The target is the NADH:ubiquinone oxidoreductase 30kDa subunit domain-containing protein from Halarcobacter anaerophilus.

Target sequence: MEKIEVNIDEVKNKIKEFYKPDLWHFVCLNANDIEGTCKLQWIFSKYEEKENFTVFECDVAFNATVPTITDIIPSAIMSEMEIVDLFGLKIQTIKKGLYLDETSQQTPLKEKNGN

Starting nanobody, numbered sequentially along the chain: QVQLVESGGGLVQAGGTLKLSCAASGSTFNIIMMAWYRQAPGKQRELVASIIGNYYTDYADSVKGRFTISKDNAENTLYLRMNSLKPEDTAVYYCKAIDDVGRDFYDYWGQGTQVTVSS

Structure prediction before any mutation:
Amino acid sequence: MEKIEVNIDEVKNKIKEFYKPDLWHFVCLNANDIEGTCKLQWIFSKYEEKENFTVFECDVAFNATVPTITDIIPSAIMSEMEIVDLFGLKIQTIKKGLYLDETSQQTPLKEKNGN
Amino acid sequence: QVQLVESGGGLVQAGGTLKLSCAASGSTFNIIMMAWYRQAPGKQRELVASIIGNYYTDYADSVKGRFTISKDNAENTLYLRMNSLKPEDTAVYYCKAIDDVGRDFYDYWGQGTQVTVSS
């Protein structure tokens, strides 16, 4: 089992370099309140050794914006939505075809989070 | 430090049902994984079912559809409901937890509870 401490700004790129879909199963994005700080955990399990976890961790404030990884791993959407619901975190959304220039959009698509 | 205490084992006839419990105490609230393992006589310890994070569950193929793992976060208690028990389910069942404390992960094991399924 391996723990990889990352900054929130680098986690998406590190996951992109790490993720081999034939080798690693993305289990979930987990979030916990540790003495007023939100610990985020992107949890991966190796298909050949299901108890061999790799966990990317970072600590953020509860008002932080968290990058989405759904463009790399579509199944992450369920965990990302759940941590918004449980902790009020914000997930940076991605619009199809406009990912690299989403700052030019006036209105992000918010109906996907259920509010 | 986490302490794990299993209960609910016993003798049951084939086709029966048991519910195992594992109470976790002395821990922080940052348990990343809880699981049930079992070890039959002369065999290696094997994973039966796990919960990773808050809700992700996984099962060994031999128990899918018959066993259900669940967790009560308010009580810090892990459960295993075992339906349609077979003699091959006879084993000592162990609770495992992985606690995320500071910079490290710590594994904790219970003492085990015996499950015996008679034909």
């Amino acid at each position: 089992m391996e723990k990889i401490e990352v900054n929130i700004d680098e986690v998406k790129n590190k996951i992109k370099e790490f993720y081999k879909p034939d080798l690693w199963h993305f289990v979930c994005l987990n979030a916990n309140d540790i003495e007023g700080t939100c610990k985020l955990q992107w949890i991966f399990s190796k298909y050949e050794e299901k108890e061999n976890f790799t966990v990317f961790e970072c600590d953020v404030a509860f008002n932080a914006t968290v990058p989405t990884i759904t463009d790399i791993i579509p199944s992450a959407i369920m965990s990302e939505m759940e941590i918004v619901d449980l902790f009020g975190l914000k997930i940076q959304t991605i619009k199809k075809g406009l990912y690299l220039d989403e700052t030019s959009q006036q209105t992000p698509l918010k109906e996907k989070n259920g509010n | 430090q986490v302490q794990l205490v299993e209960s609910g084992g016993g003798l049951v006839q084939a086709g029966g049902t048991l519910k195992l419990s594992c109470a976790a105490s002395g821990s922080t609230f940052n348990i990343i994984m809880m699981a049930w393992y079992r070890q039959a006589p002369g065999k290696q310890r094997e994973l039966v079912a796990s919960i990773i994070g808050n809700y992700y569950t996984d099962y060994a193929d031999s128990v899918k559809g018959r066993f259900t793992i669940s967790k009560d976060n308010a009580e810090n208690t892990l459960y295993l409901r075992m339906n349609s028990l077979k003699p091959e389910d006879t084993a000592v069942y162990y609770c495992k937890a992985i606690d995320d404390v500071g910079r490290d992960f710590y594994d904790y094991w219970g003492q085990g509870t015996q499950v015996t399924v008679s034909s």

Every structure and binding outcome described here is computed, with no experimental measurement behind it.

Y55G/F105S lowers predicted affinity relative to the starting design, which serves as the first reference. There, binder Tyr55 in CDR2 rests against target Glu82, and Phe105 in CDR3 covers target Met1, Lys3 and Val55. The mutant loses both rings and cannot be placed reliably, so neither substitution can be singled out.

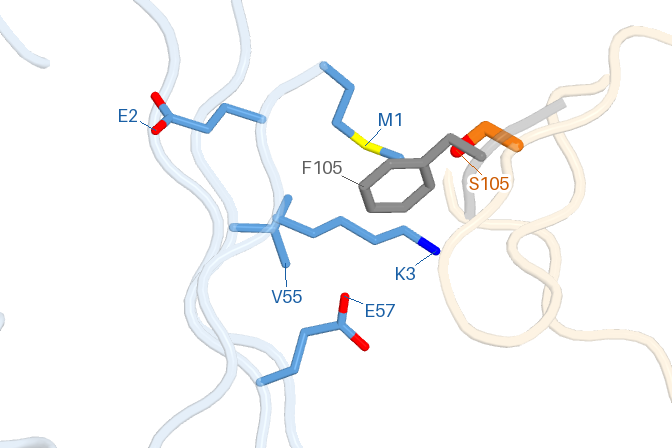
F105S near target Met1, Lys3 and Val55, with the old side chain gray, the new one orange and target residues blue. Dashes in these pictures mark polar contacts in a single prediction; the text counts only contacts that most of the models share.

With D100L, predicted affinity decreases. Asp100 in CDR3 forms a salt bridge with target Lys3 and a hydrogen bond with Gln41, although it lies near the like-charged Glu57. Leucine can make neither side-chain bond, which may be why no dependable pose emerges in this background.

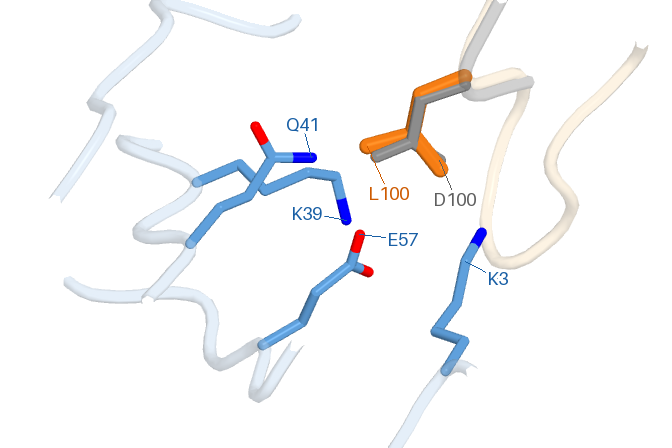
D100L laid onto the reference pose, beside target Lys3, Gln41 and Glu57.

F29D/G53N leaves predicted affinity about level. In CDR1, Phe29 only grazes target Asn32, and aspartate finds no lasting partner. In CDR2, Asn53 gains a hydrogen bond to target Asn30. The pose shifts, bringing binder Tyr56 to target Cys28 and Asp100 to Lys39, but binder Asn30 and Asn54 lose hydrogen bonds and Ile52 leaves target Val27. Gains and losses appear to cancel, and the reference stays.

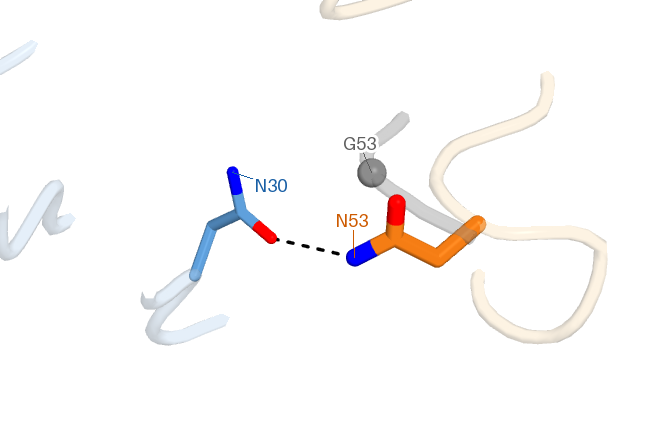
G53N beside target Asn30, with the old binder laid onto the new pose.

The predicted effect of I32G is negative. Ile32 in CDR1 lies against Ile43 and Val55 on the target's strands, and the mutant has no reliable placement. Glycine probably leaves this hydrophobic surface uncovered and may also loosen the loop.

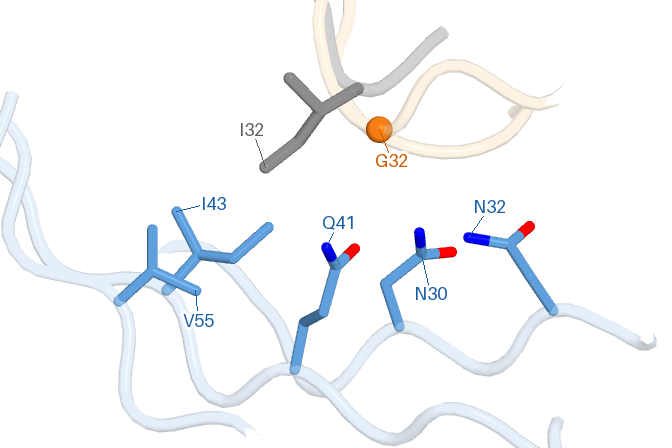
I32G facing target Ile43 and Val55.

I52V/F105S increases predicted affinity and becomes the reference. Val52 in CDR2 keeps isoleucine's contacts with target Val27, Ile43 and Phe53. Ser105 gives up target Lys3 and Val55 but stays against Met1 and hydrogen-bonds to its backbone. Binder Ile32 now reaches target Phe53, Met33 meets Glu51, and Tyr55 bonds to the Leu29 backbone. The losses are the hydrogen bond from binder Asn30 to target Asn32, the packing of Tyr37 against Glu51, and the salt bridge from Asp58 to Lys50. The smaller side chains may let the binder seat better, though their separate contributions are unknown.

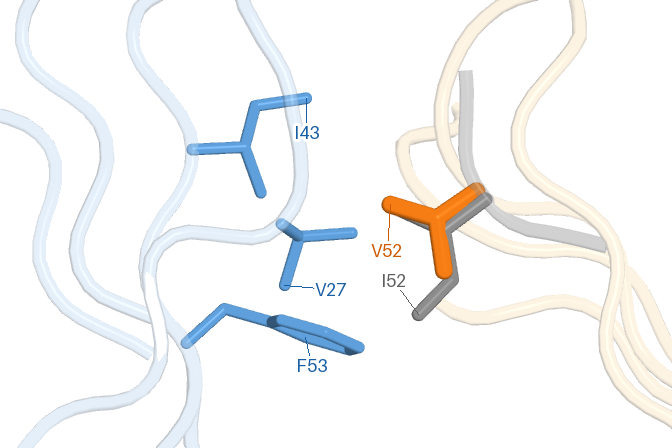
I52V against target Val27, Ile43 and Phe53.

Y56D/S105R is far inferior by the score, and its pose is unresolved. Binder Tyr56 in CDR2 covers target Val27 and Cys28, a nonpolar surface poorly suited to a carboxylate. Arginine also puts a long, charged side chain where Ser105 fits against target Met1. Either change could be responsible.

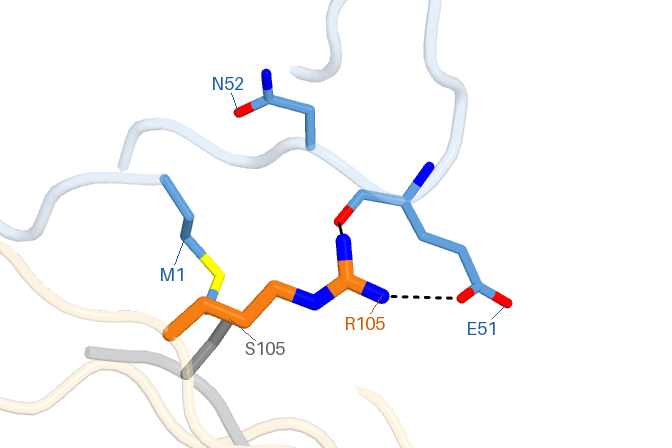
S105R near target Met1, Glu51 and Asn52.

Predicted affinity is also much lower for G53R/Y56D, again without a trustworthy pose. Binder Gly53 sits just within reach of target Asn30 and Ile43, where arginine may be too bulky. Since this mutant and the previous one share Y56D, losing the ring over target Val27 and Cys28 is a plausible common cause, though it is not tested alone.

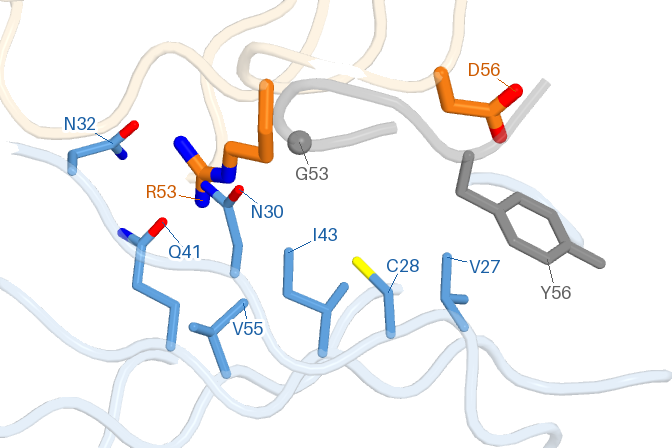
G53R/Y56D among target Val27, Cys28, Asn30 and Ile43.

Y55K has a negative predicted effect. Binder Tyr55 leans on Glu82 in a target helix and hydrogen-bonds to the Leu29 backbone. Lysine could in principle pair with the glutamate, yet the mutant is not placed with confidence. The shape and reach of tyrosine seem more useful here than a complementary charge.

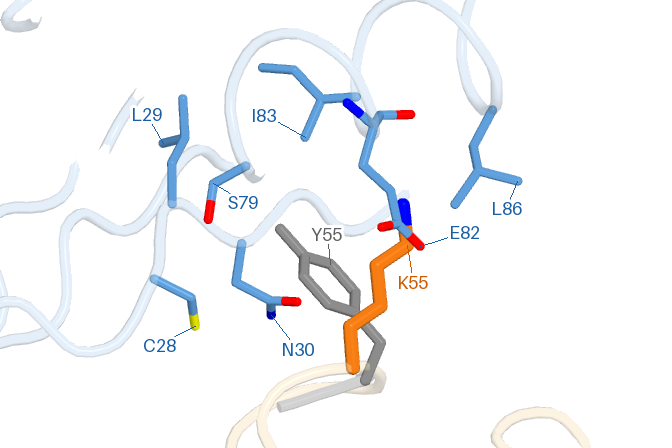
Y55K laid onto the reference pose, near target Leu29, Glu82 and Leu86.

For I98L/D100S, predicted affinity is essentially unchanged, and the reference is retained. In CDR3, Leu98 trades isoleucine's contact with target Glu51 for Met1 and Phe53. Ser100 removes the negative charge near target Glu57 and keeps Met1, but loses Lys3. The aspartate, which has no salt bridge to Lys3 in this reference, thus appears replaceable.

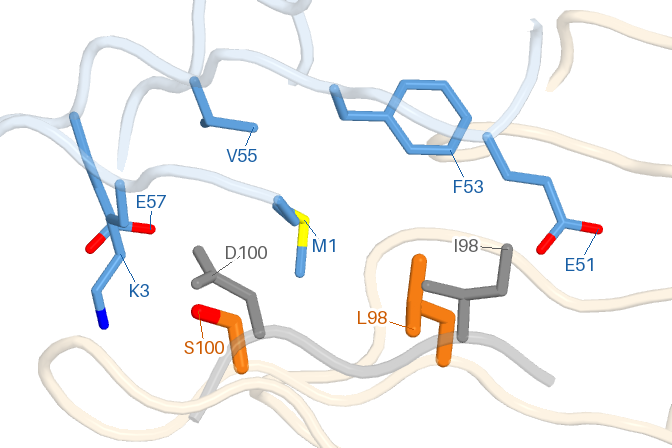
I98L/D100S near target Met1, Lys3, Glu51, Phe53 and Glu57.

G102P is superior by the score and is carried forward as the reference. Gly102 in CDR3 hardly reaches target Lys3, whereas the proline ring rests against it and may stiffen the loop. That apparently outweighs the loss of binder Ile32's contact with target Ile43 and of the hydrogen bonds from Tyr55 and Ser105 to the target backbone.

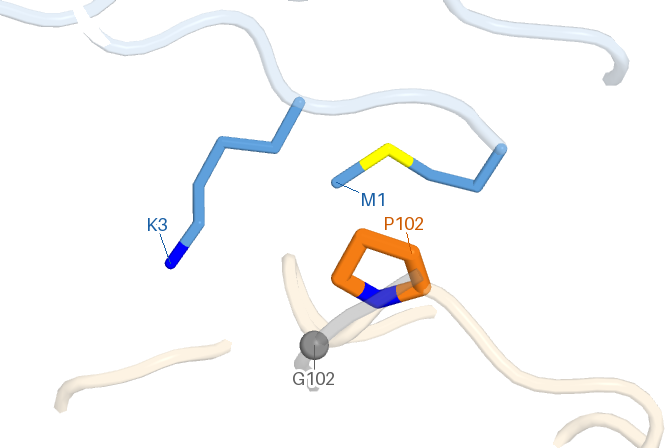
G102P beside target Met1 and Lys3.

With D99K/D100E, predicted affinity decreases sharply and no credible complex is modelled. Binder Asp99 only brushes target Met1, while Asp100 lies against Lys3 and close to Glu57. Glutamate could carry its charge nearer to Glu57, and Lys99 could be repelled by Lys3 or disturb CDR3, but both explanations remain conjecture.

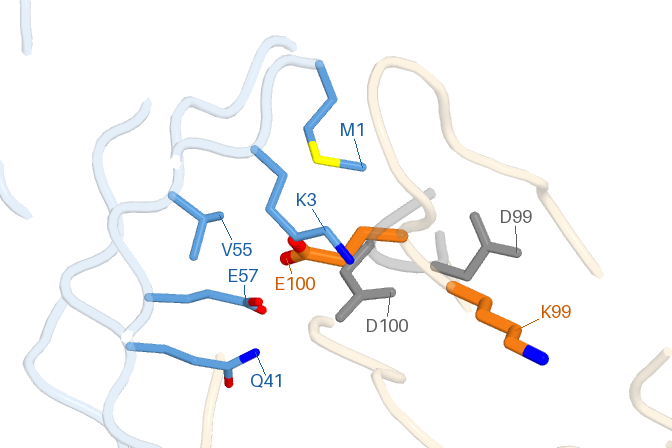
D99K/D100E near target Met1, Lys3 and Glu57.

V52W/D107K gives lower predicted affinity, with a different pose. Trp52 keeps target Ile43 but exchanges Val27 and Phe53 for Met1 and Val55. In CDR3, Asp107 sits near the like-charged target Glu51, whereas Lys107 ends up against Cys28, with a hydrogen bond to the Leu29 backbone and a salt bridge to Glu82. Tryptophan may be too large for the valine's site, and the new polar contacts do not appear to repay the rearrangement.

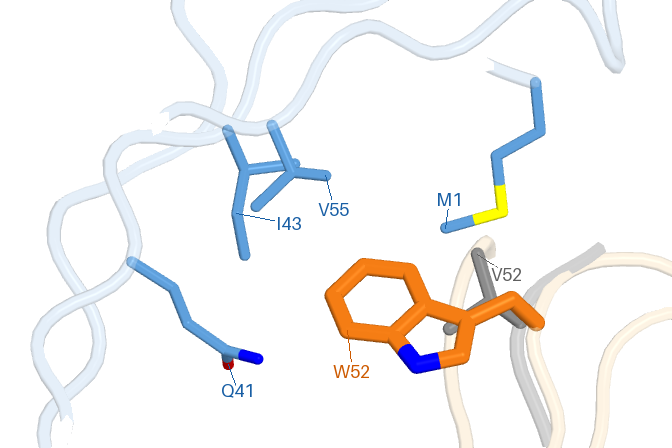
V52W near target Met1, Ile43 and Val55, with the old binder laid onto the new pose.

The predicted effect of V52A/Y55F is strongly negative, and the binder's position becomes uncertain. Alanine offers less surface to target Val27, Ile43 and Phe53. Phenylalanine keeps the ring of binder Tyr55, now against target Leu86, but lacks its hydroxyl. An underfilled hydrophobic site is a reasonable explanation, although the hydroxyl may matter too.

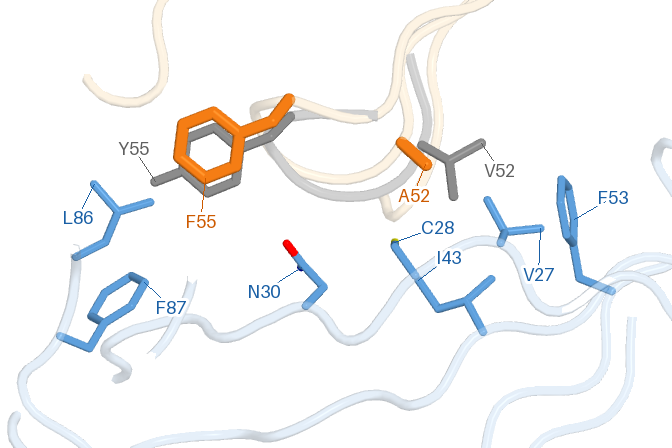
V52A/Y55F laid onto the reference pose, near target Val27, Ile43, Phe53 and Leu86.

D100L/P102G raises predicted affinity by a large margin and becomes the reference. Leu100 removes the charge near target Glu57, lies along Met1, Glu2 and Lys3, and hydrogen-bonds to Lys3 through its own backbone. The restored Gly102 forms a backbone-to-backbone hydrogen bond with Lys3, which proline, lacking an amide hydrogen, could not donate. Binder Asn30 also bonds to target Lys3, Asn54 settles against target Asn30, and Arg103 reaches Glu2.

Because P102G is a reversion, this mutant differs from the earlier I52V/F105S reference by D100L alone. The same leucine lowers predicted affinity in the starting design, so its value depends on background. Perhaps I52V/F105S makes room for it, or leaves the aspartate with less to contribute.

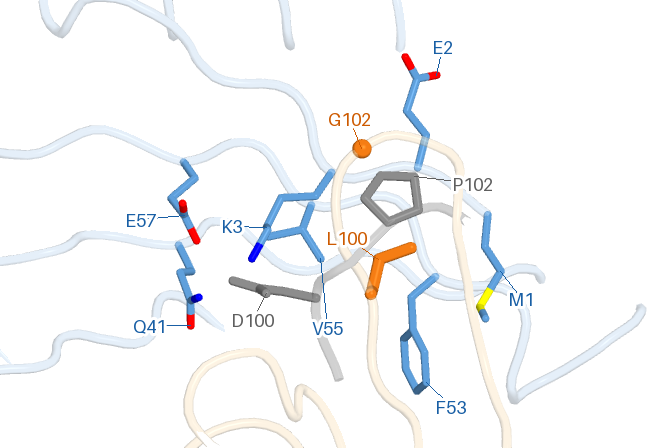
D100L/P102G along target Met1, Glu2 and Lys3, with Glu57 nearby.

Y55P/R103K is inferior by the score. Pro55 does not hold the tyrosine's contact with target Leu86, and neighboring binder Asn54 loses its packing against target Asn30 and its hydrogen bond to Asn32, suggesting that proline distorts CDR2. In CDR3, Lys103 still touches target Glu2 but lacks arginine's salt bridge.

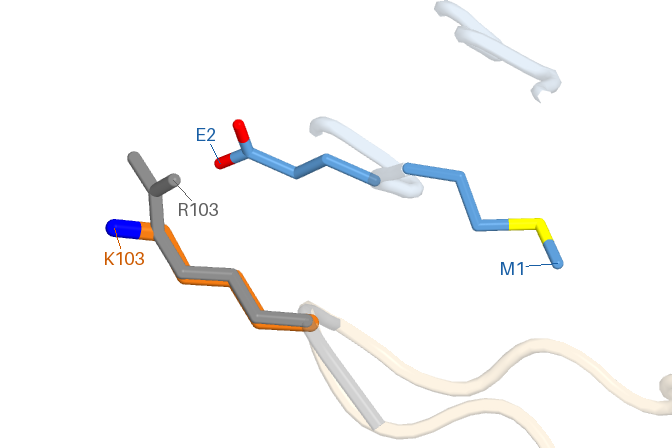
R103K beside target Met1 and Glu2.

R103I makes no appreciable difference to predicted affinity and is not adopted. Isoleucine stays against target Glu2 without a salt bridge, so that charge pair seems dispensable. This points to Y55P as the likelier cause of the preceding decrease.

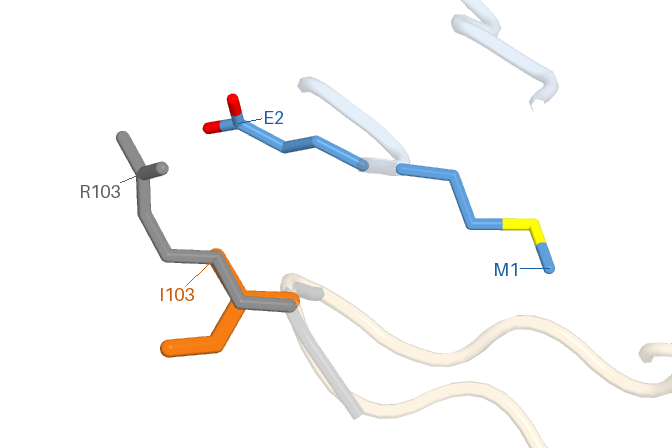
R103I beside target Met1 and Glu2.

The predicted effect of F29S/I32V is about neutral, leaving the reference in place. Neither phenylalanine nor serine at binder position 29 engages the target consistently. Val32 keeps target Phe53 and swaps Val55 for Ile43, so a smaller branched side chain appears sufficient on this patch.

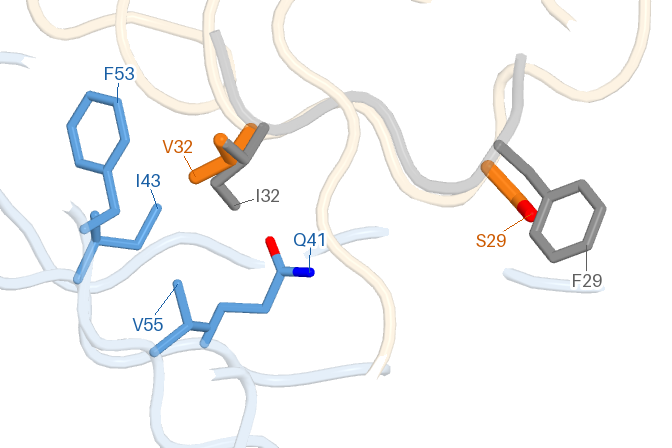
F29S/I32V, with target Ile43, Phe53 and Val55 shown.

The best design overall carries I52V/D100L/F105S, with a confidently modelled interface and much higher predicted affinity than the start.

Final sequence: QVQLVESGGGLVQAGGTLKLSCAASGSTFNIIMMAWYRQAPGKQRELVASIVGNYYTDYADSVKGRFTISKDNAENTLYLRMNSLKPEDTAVYYCKAIDLVGRDSYDYWGQGTQVTVSS

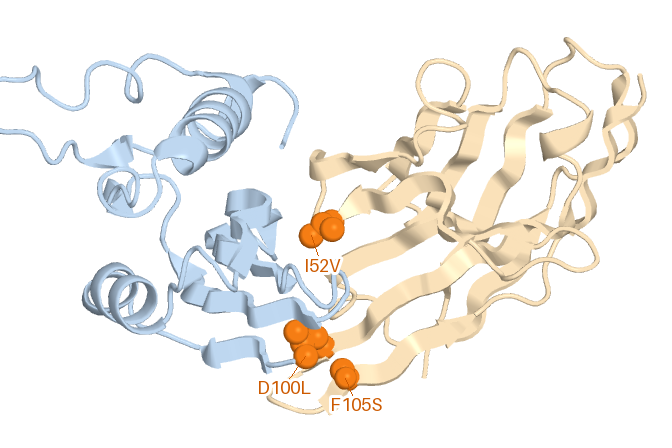
The final complex, with the target pale blue, the binder pale orange and the side chains that differ from the start as orange spheres.

The predictions favor a binder that covers the target's hydrophobic strand surface, Val27, Ile43, Phe53 and Val55, with medium-sized branched side chains: isoleucine or valine at binder position 32 and valine at 52. They also favor keeping binder Tyr55 by the target helix at Glu82 and Leu86, and Tyr56 over His25, Val27 and Cys28. Along target Met1 to Lys3, the preferred combination is Leu100 for nonpolar contact, Gly102 for backbone bonding and a small Ser105, with the leucine's benefit seen only alongside Val52 and Ser105.

Polar contacts complete the modelled interface, with binder Asn54 bonding to target Asn30, Ala31 and Asn32, and Tyr37 and Lys96 to Glu51, although none of these binder positions is varied. Binder positions 29 and 103 appear tolerant. The predictions argue against glycine at 32 and lysine at 55. Less certainly, because the substitutions come in pairs, they disfavor alanine or tryptophan at 52, other replacements of Tyr55, aspartate at 56, arginine at 53 or 105, and Lys99 together with Glu100. Overall, close nonpolar fit and backbone hydrogen bonds appear to serve this target better than added charge.